# Shaping a minibinder for an N-acetyltransferase

This site on an N-acetyltransferase from Acidithiobacillaceae poses a mixed chemical problem. Aromatic side chains on a helix lie beside a loop rich in serine and glycine, with arginines around both. A binder must cover nonpolar surface while satisfying the polar groups it takes away from water.

Target sequence: MDRRLLIRLLAKQELTIILPLVQVLNPDVLPDLLAQRLEDMMGQGYQCVAAFLDDDCVGVAGIWQGTRFWCGRYLDVDNVVVDPAYRSSGIGRQLMDWVEQYARQQGCEIMVLDAYVTNHSARWFYERMGYQVLGHHFVKSL

Starting minibinder, 88 residues: SEPPPTEDEERDAAFIIELLQDAEEIDEAMDAAAENSEGNPRAQERVRRLRAALRALRARGVTLTLEEAVALVREIFGTGDSLTDLFQ

Predicted structure:
């Protein structure tokens, strides 16, 4: 990584810049539906941290904050994606390091996240970043 | 003498030691790293070198000390880069 990576929290009015990278995670969801869902998420308190090389957004990590009985104050990392052209260049690790430091500054006691079982590289990545698998994520279509 | 390992180097070294316990995990981890590193020739070369080193060590029944594993990490990734980066 020769160029300096700039990582920062996005302002609400900037959040739509994440949509091309969010599309990478959701290839089968229509772009207009992703934009609508982002609008809903923003109203619910969703924030996003982004990584830039110059003016290009090359990585994002979405965040939720809250409190749960079992763990106290948490930061939930949602929609972590690095531009495929820039993978394996340290962007993901730097993003997660930044988010972890931010979580400490916010008074969070724990980092939480979910990864799809089919995303095999994510398992290796998060385990190496110190995350532990604690349980199963169950879903049911309504 | 070599400088003490960083936290990243210790983490990477511990991972290598664990991977040497199971040949299928070596291939699973390196396959995931190669897929994630598609389009990154330097990362692809690092995956190739790491896979070859791990396979050779396992074929000889070698286990590594932490110090030896750190040395391998440093040989392939140098300073500042991490094995973990291959997965994201």
């Amino acid at each position: 990584m020769d160029r300096r990576l700039l990582i920062r929290l996005l302002a609400k009015q900037e959040l739509t810049i994440i949509l091309p990278l969010v599309q990478v995670l959701n290839p089968d969801v229509l772009p207009d539906l992703l934009a609508q869902r982002l609008e809903d998420m923003m109203g619910q308190g969703y924030q996003c941290v982004a990584a830039f090389l110059d003016d290009d957004c090359v990585g994002v990590a979405g965040i939720w904050q809250g409190t749960r009985f079992w763990c106290g104050r948490y930061l939930d990392v949602d929609n972590v994606v690095v531009d495929p052209a820039y993978r394996s260049s340290g962007i993901g690790r730097q993003l997660m390091d930044w988010v972890e430091q931010y979580a400490r500054q916010q008074g969070c006691e724990i980092m939480v996240l979910d990864a799809y079982v089919t995303n095999h590289s994510a398992r290796w990545f998060y385990e190496r970043m110190g995350y532990q698998v604690l349980g199963h994520h169950f879903v049911k279509s309504l | 003498s070599e400088p003490p390992p960083t936290e990243d180097e210790e983490r990477d070294a511990a991972f290598i030691i664990e991977l040497l316990q199971d040949a299928e995990e070596i291939d699973e981890a390196m396959d995931a790293a190669a897929e994630n590193s598609e389009g990154n020739p330097r990362a692809q070369e690092r995956v190739r070198r790491l896979r070859a080193a791990l396979r050779a060590l396992r074929a000889r029944g070698v286990t590594l000390t932490l110090e030896e594993a750190v040395a391998l990490v440093r040989e392939i990734f140098g300073t500042g880069d991490s094995l973990t980066d291959l997965f994201q």

All structures, and all judgments of whether binding rises, falls or holds, come from computation rather than measurement. Each design is made from and compared with the working design, the best so far. Replacements are always in the binder.

## Design 1: A to I at position 32, N to G at position 36

In the binder's second helix, A32 rests against target H120 and S121, while N36 touches target R87 and S121 and hydrogen-bonds to S88. Replacing both brings a large predicted loss, with no reliable binding pose. Isoleucine may crowd the interface, and glycine removes a polar side chain, but their effects cannot be separated.

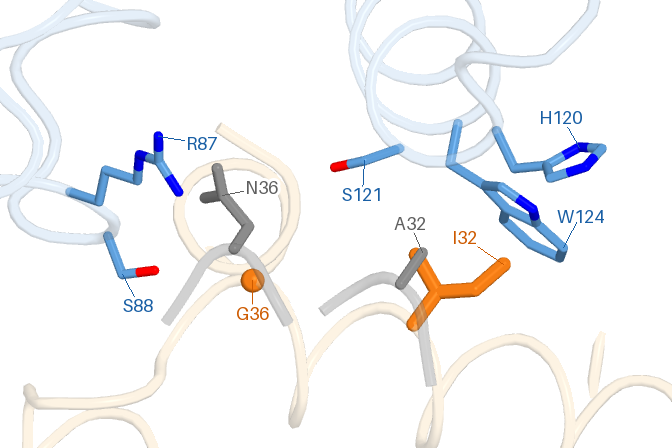
A to I at 32 and N to G at 36 (old side chains gray, new orange), with target R87, S88, H120 and S121 in blue. Throughout, dashed lines are the polar contacts of just the one model drawn; the description keeps to bonds found in a majority of the models.

## Design 2: F to N at position 87

Binder F87, in the fifth helix, lies against target S121, W124 and F125, and its backbone hydrogen-bonds to S121. Asparagine underperforms badly in silico. The complex becomes uncertain, probably because a small amide cannot cover the aromatic patch.

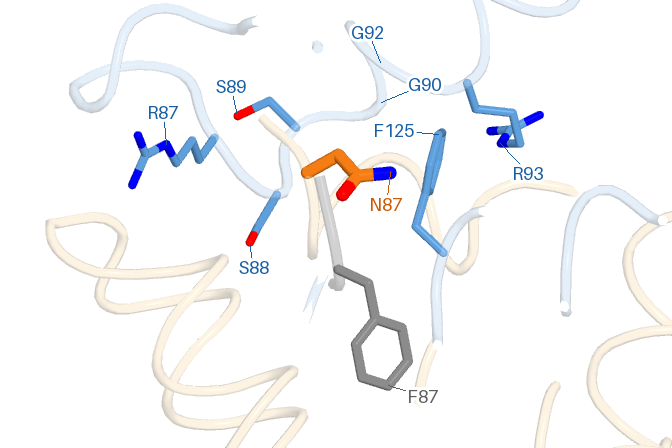
F to N at 87, overlaid on the earlier pose, with target S88, R93 and F125.

## Design 3: D to T at position 85, Q to I at position 88

Binder D85, in the fifth helix, touches target G90 and forms a salt bridge with R93. The binder's terminal Q88 meets target G92 and F125. This design comes out behind in the prediction and has no dependable pose. Losing the negative charge is a plausible cause, though neither replacement is isolated.

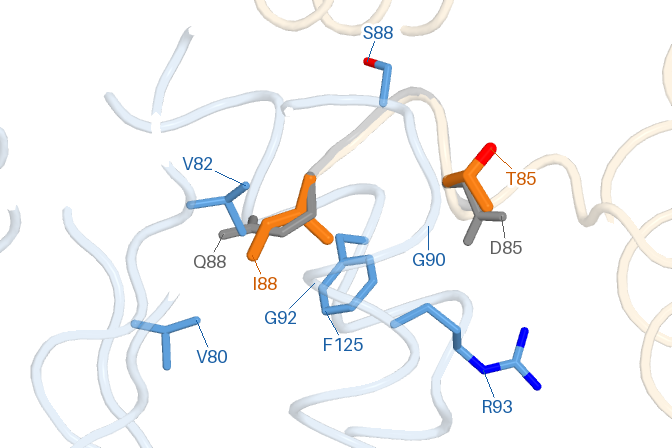
D to T at 85 and Q to I at 88, with target G90, G92, R93 and F125.

## Design 4: A to W at position 29

Binder A29, in the second helix, faces target W124. The predicted loss with tryptophan is large. No clear arrangement emerges, suggesting that a second indole cannot fit where a methyl group sat.

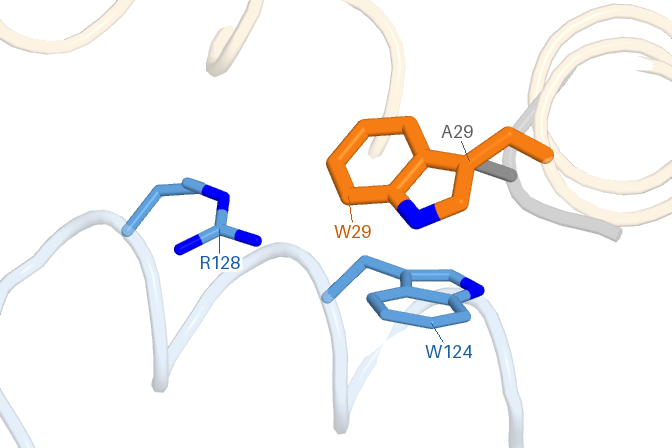
A to W at 29, with target W124 and R128.

## Design 5: S to W at position 82, D to T at position 85

Binder loop residue S82 leans on target R93, the salt-bridge partner of binder D85. The pair of replacements falls far behind in the prediction, leaving the contacts unresolved. Removing the carboxylate is again suspect, and tryptophan's bulk may add to the cost.

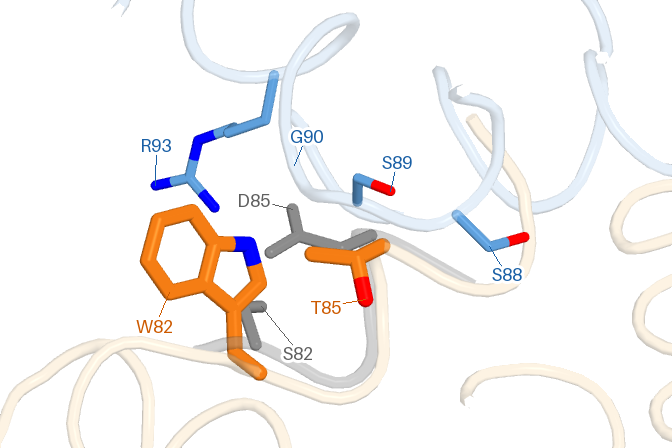
S to W at 82 and D to T at 85, with target G90 and R93.

## Design 6: T to W at position 84

From the fifth helix, binder T84 contacts target F125, R128 and M129. Tryptophan underperforms in silico. The binder cannot be placed reliably, perhaps because the rigid ring system is too large for this space.

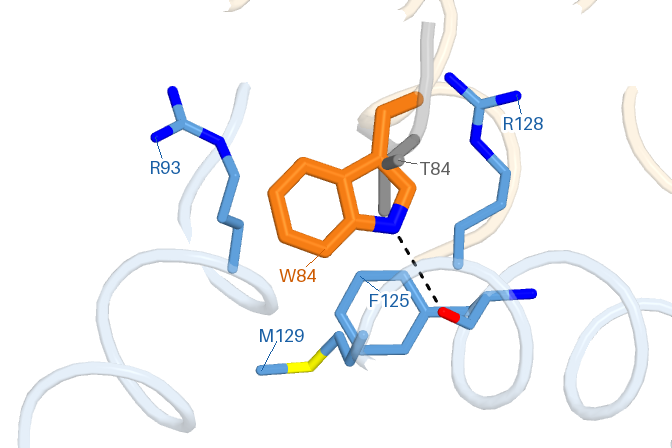
T to W at 84, with target R93, F125, R128 and M129.

## Design 7: S to Y at position 37, A to Q at position 43

Target S88 makes a hydrogen bond with binder S37 in the second helix and just grazes binder A43 in the third. Enlarging both binder residues produces a large predicted loss. The pose is uncertain, and either side chain could be crowding the target loop.

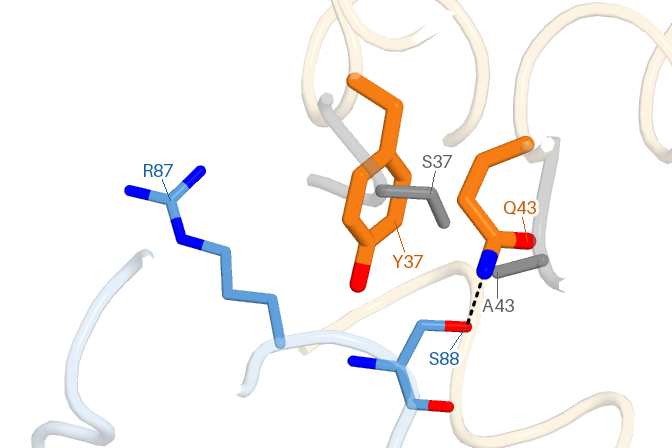
S to Y at 37 and A to Q at 43, with target R87 and S88.

## Design 8: A to G at position 32

Binder A32, against target H120 and S121, now changes alone. Glycine comes out behind in the prediction, without a trustworthy pose. Alanine's methyl group probably supplies useful contact, and it also favors a helical backbone.

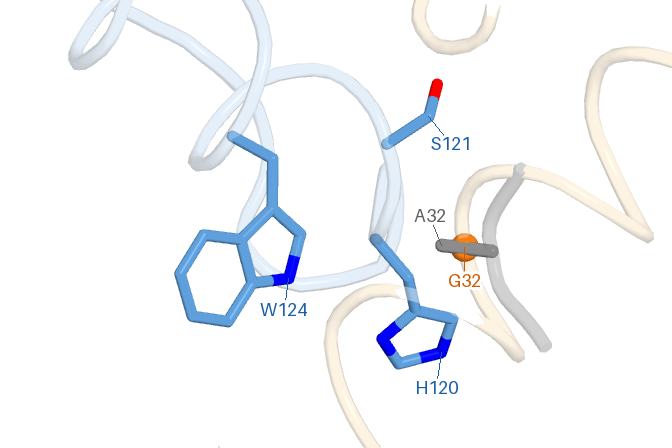
A to G at 32, with target H120, S121 and W124.

## Design 9: F to H at position 87

Histidine replaces the binder's phenyl ring beside target S121, W124 and F125. The result is a large predicted loss, and no convincing complex forms. Together with the asparagine result, this suggests that the patch needs a hydrophobic partner, and that a smaller, polar ring is insufficient.

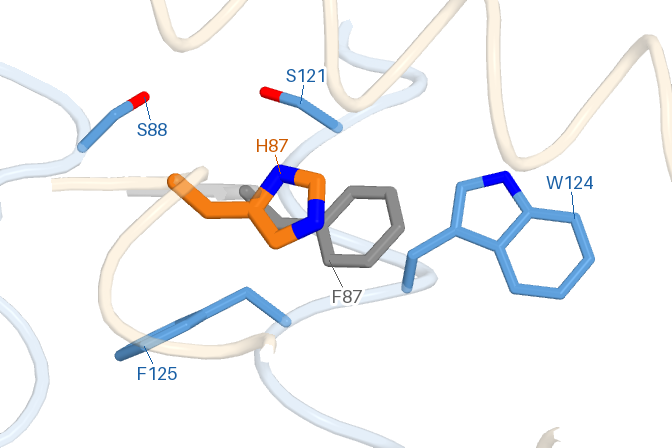
F to H at 87, overlaid on the earlier pose, with target S121, W124 and F125.

## Design 10: T to F at position 84

Binder T84, among target F125, R128 and M129, becomes phenylalanine. The design underperforms in silico. The ring touches target R93 and R128 but misses F125 and M129, and binder S82 loses its contact with target R93. As with tryptophan, an aromatic shape seems to fit poorly here.

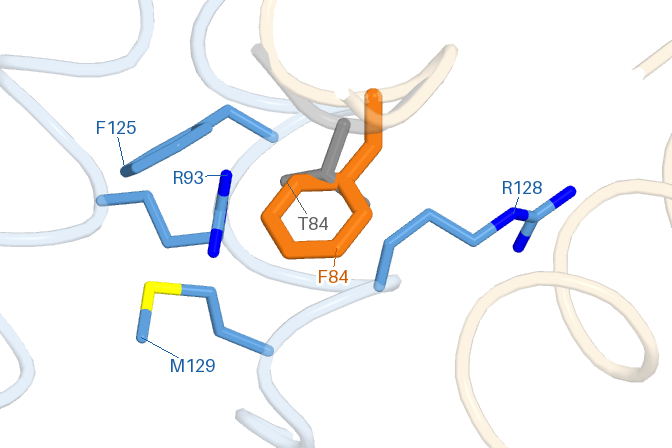
T to F at 84, with target R93, F125, R128 and M129.

## Design 11: G to D at position 80

Binder G80, in a loop, hydrogen-bonds through its backbone to target R93. Aspartate comes out about level in the prediction and is not kept. It only brushes that arginine, so any charge attraction may merely offset the lost hydrogen bond.

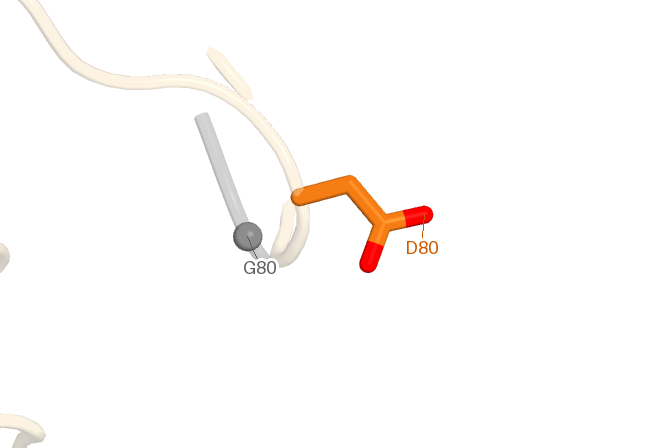
G to D at 80, with no target residue close enough to draw.

## Design 12: N to E at position 40, Q to E at position 88

Binder loop residue N40 hydrogen-bonds to the backbone of target R87, while binder Q88 touches target G92 and F125. With two glutamates, the design falls far behind in the prediction and lacks a settled pose. Possible causes are losing a hydrogen-bond donor at 40 and burying charge at 88.

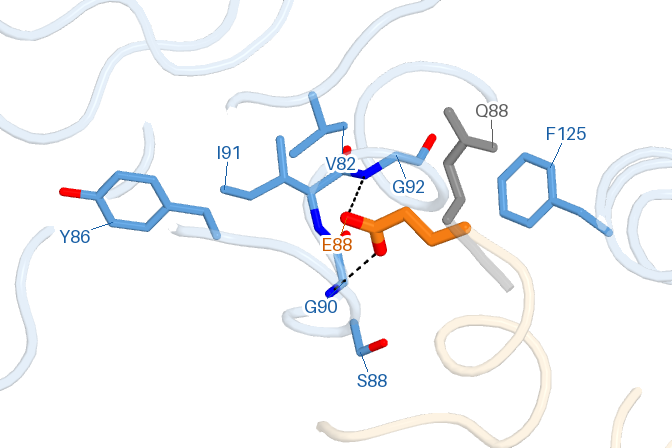
Q to E at 88, with target V82, G92 and F125.

## Design 13: F to K at position 15

Binder F15, in the first helix, lies against target W124 and R128. Lysine incurs a large predicted loss. Its contacts are uncertain, but it probably gives up aromatic packing while bringing positive charge near an arginine.

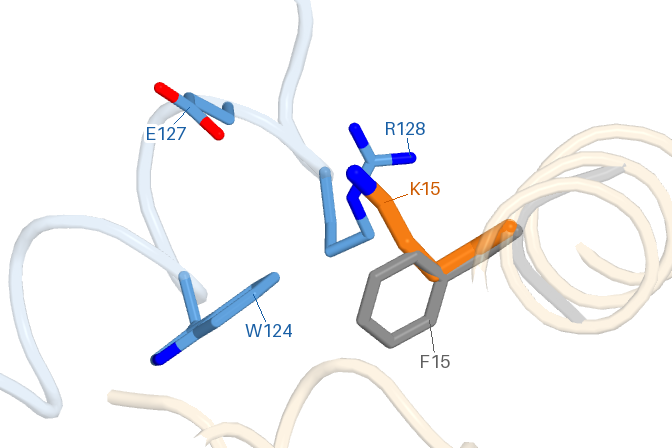
F to K at 15, overlaid on the earlier pose, with target W124, E127 and R128.

## Design 14: A to G at position 43, L to F at position 86

Binder A43 lightly touches target S88, which also hydrogen-bonds to the backbone of binder L86 in the fifth helix. This design underperforms severely in silico, with no reliable placement. Glycine might loosen the third helix, or phenylalanine might displace the bonded backbone.

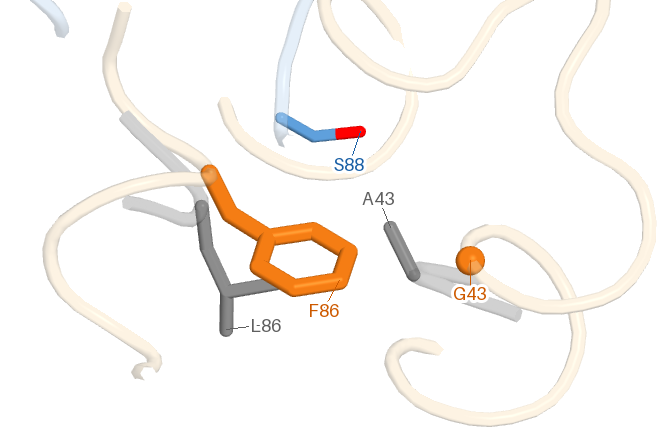
A to G at 43 and L to F at 86, with target S88.

## Design 15: F to Y at position 15, F to L at position 87

Both binder phenylalanines contact target W124, with the first also reaching R128 and the second S121 and F125. Changing them together gives a large predicted loss and an unresolved complex. The added hydroxyl, the missing ring or both may disturb a close fit.

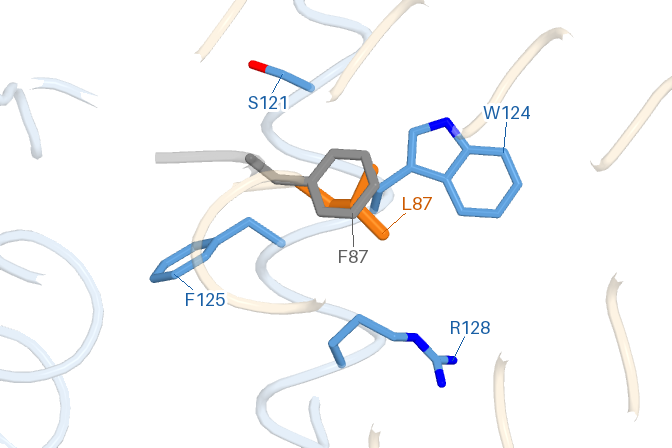
F to L at 87, overlaid on the earlier pose, with target S121, W124 and F125.

## Design 16: Q to L at position 88

The binder's terminal Q88, beside target G92 and F125, now changes alone. Leucine outperforms it in silico, and this becomes the working design. The contact partners stay the same, so the gain likely reflects a better chemical match to nonpolar surface. That also hints that position 85 was the liability in design 3, although isoleucine and leucine differ in shape.

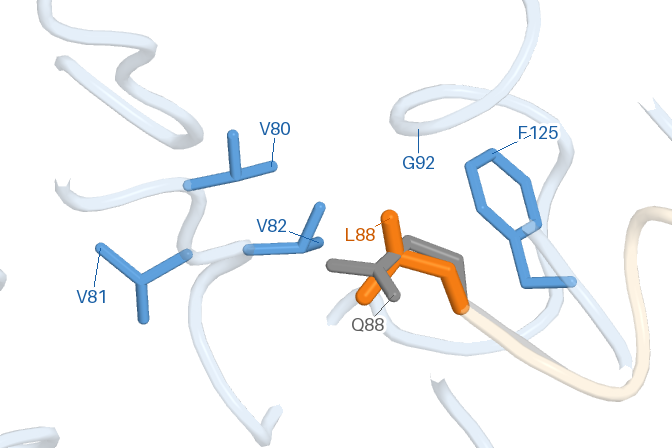
Q to L at 88, with target V80, V82, G92 and F125.

## Design 17: I to E at position 26, T to I at position 84

Binder I26, in the second helix, has no consistent target contact, whereas binder T84 meets target F125, R128 and M129. The pair yields a predicted gain, and both replacements carry forward. Binder I84 keeps those partners and adds target R93. Isoleucine branches like threonine but is nonpolar, so it may fill space that the aromatic rings fit poorly. Binder E26 makes no lasting contact, and its contribution is unknown.

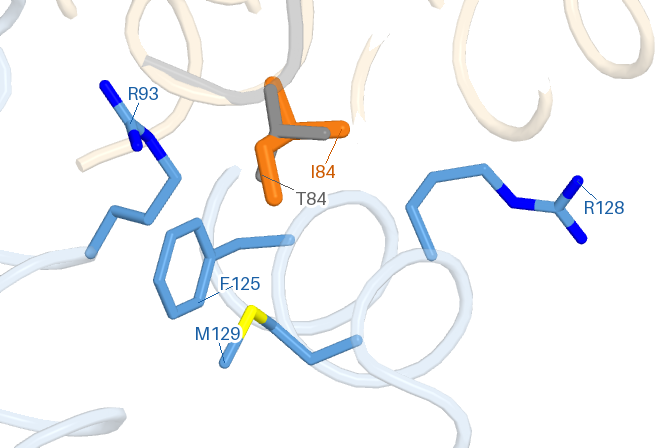
T to I at 84, with target R93, F125, R128 and M129.

## Design 18: E to D at position 25, G to L at position 39

Binder E25, in the second helix, touches target W124, while binder loop residue G39 has no regular partner. The design comes out ahead in the prediction, and both replacements are kept. Binder D25 still meets target W124, now joined by binder E28, and binder L39 reaches target P84 and A85. Binder S37 loses its hydrogen bond to target S88, and binder D85 loses its packing against target R93 but retains the salt bridge. The added nonpolar contact may outweigh these losses, though neither replacement can be credited alone.

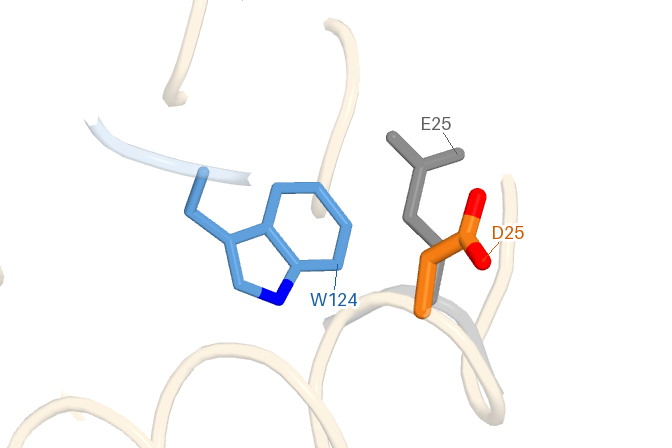
E to D at 25, with target W124.

## The final design

Design 18 is the overall best and far outperforms the start in silico, with a confidently predicted interface. It carries the new residues D25, E26, L39, I84 and L88.

Final sequence: SEPPPTEDEERDAAFIIELLQDAEDEDEAMDAAAENSELNPRAQERVRRLRAALRALRARGVTLTLEEAVALVREIFGTGDSLIDLFL

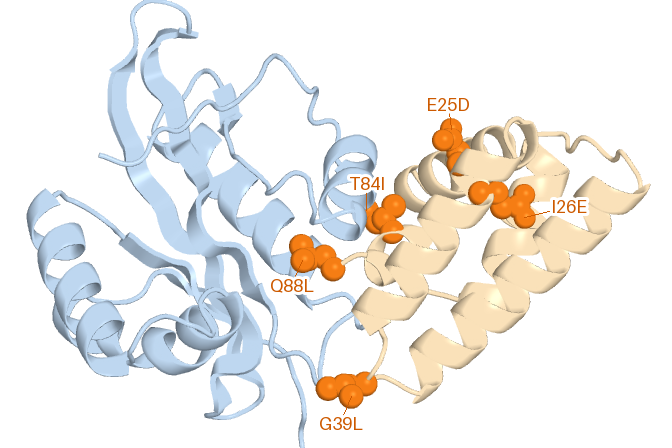
The final complex, with the target pale blue, the binder pale orange and side chains that differ from the start as orange spheres.

## What this target wants from a binder

The predictions favor hydrophobic cover over target W124 and F125: phenylalanines at binder positions 15 and 87, with aliphatic side chains at 84 and 88. Alanine suits binder positions 29 and 32, where space appears tight. Leucine at 39 may usefully extend the interface to target P84 and A85.

Around this core, the favored design pairs binder D8 and D85 with target R93, binder E18 with target R128, and binder E28 with target R123. Binder N36, N40 and the backbone of L86 hydrogen-bond to the target loop from R87 to S89, although these positions are never tested singly.

The predictions disfavor polar side chains at binder position 87, lysine at 15, glycine at 32, tryptophan at 29 and large aromatic rings at 84. Paired replacements also suggest caution about removing the charge at 85.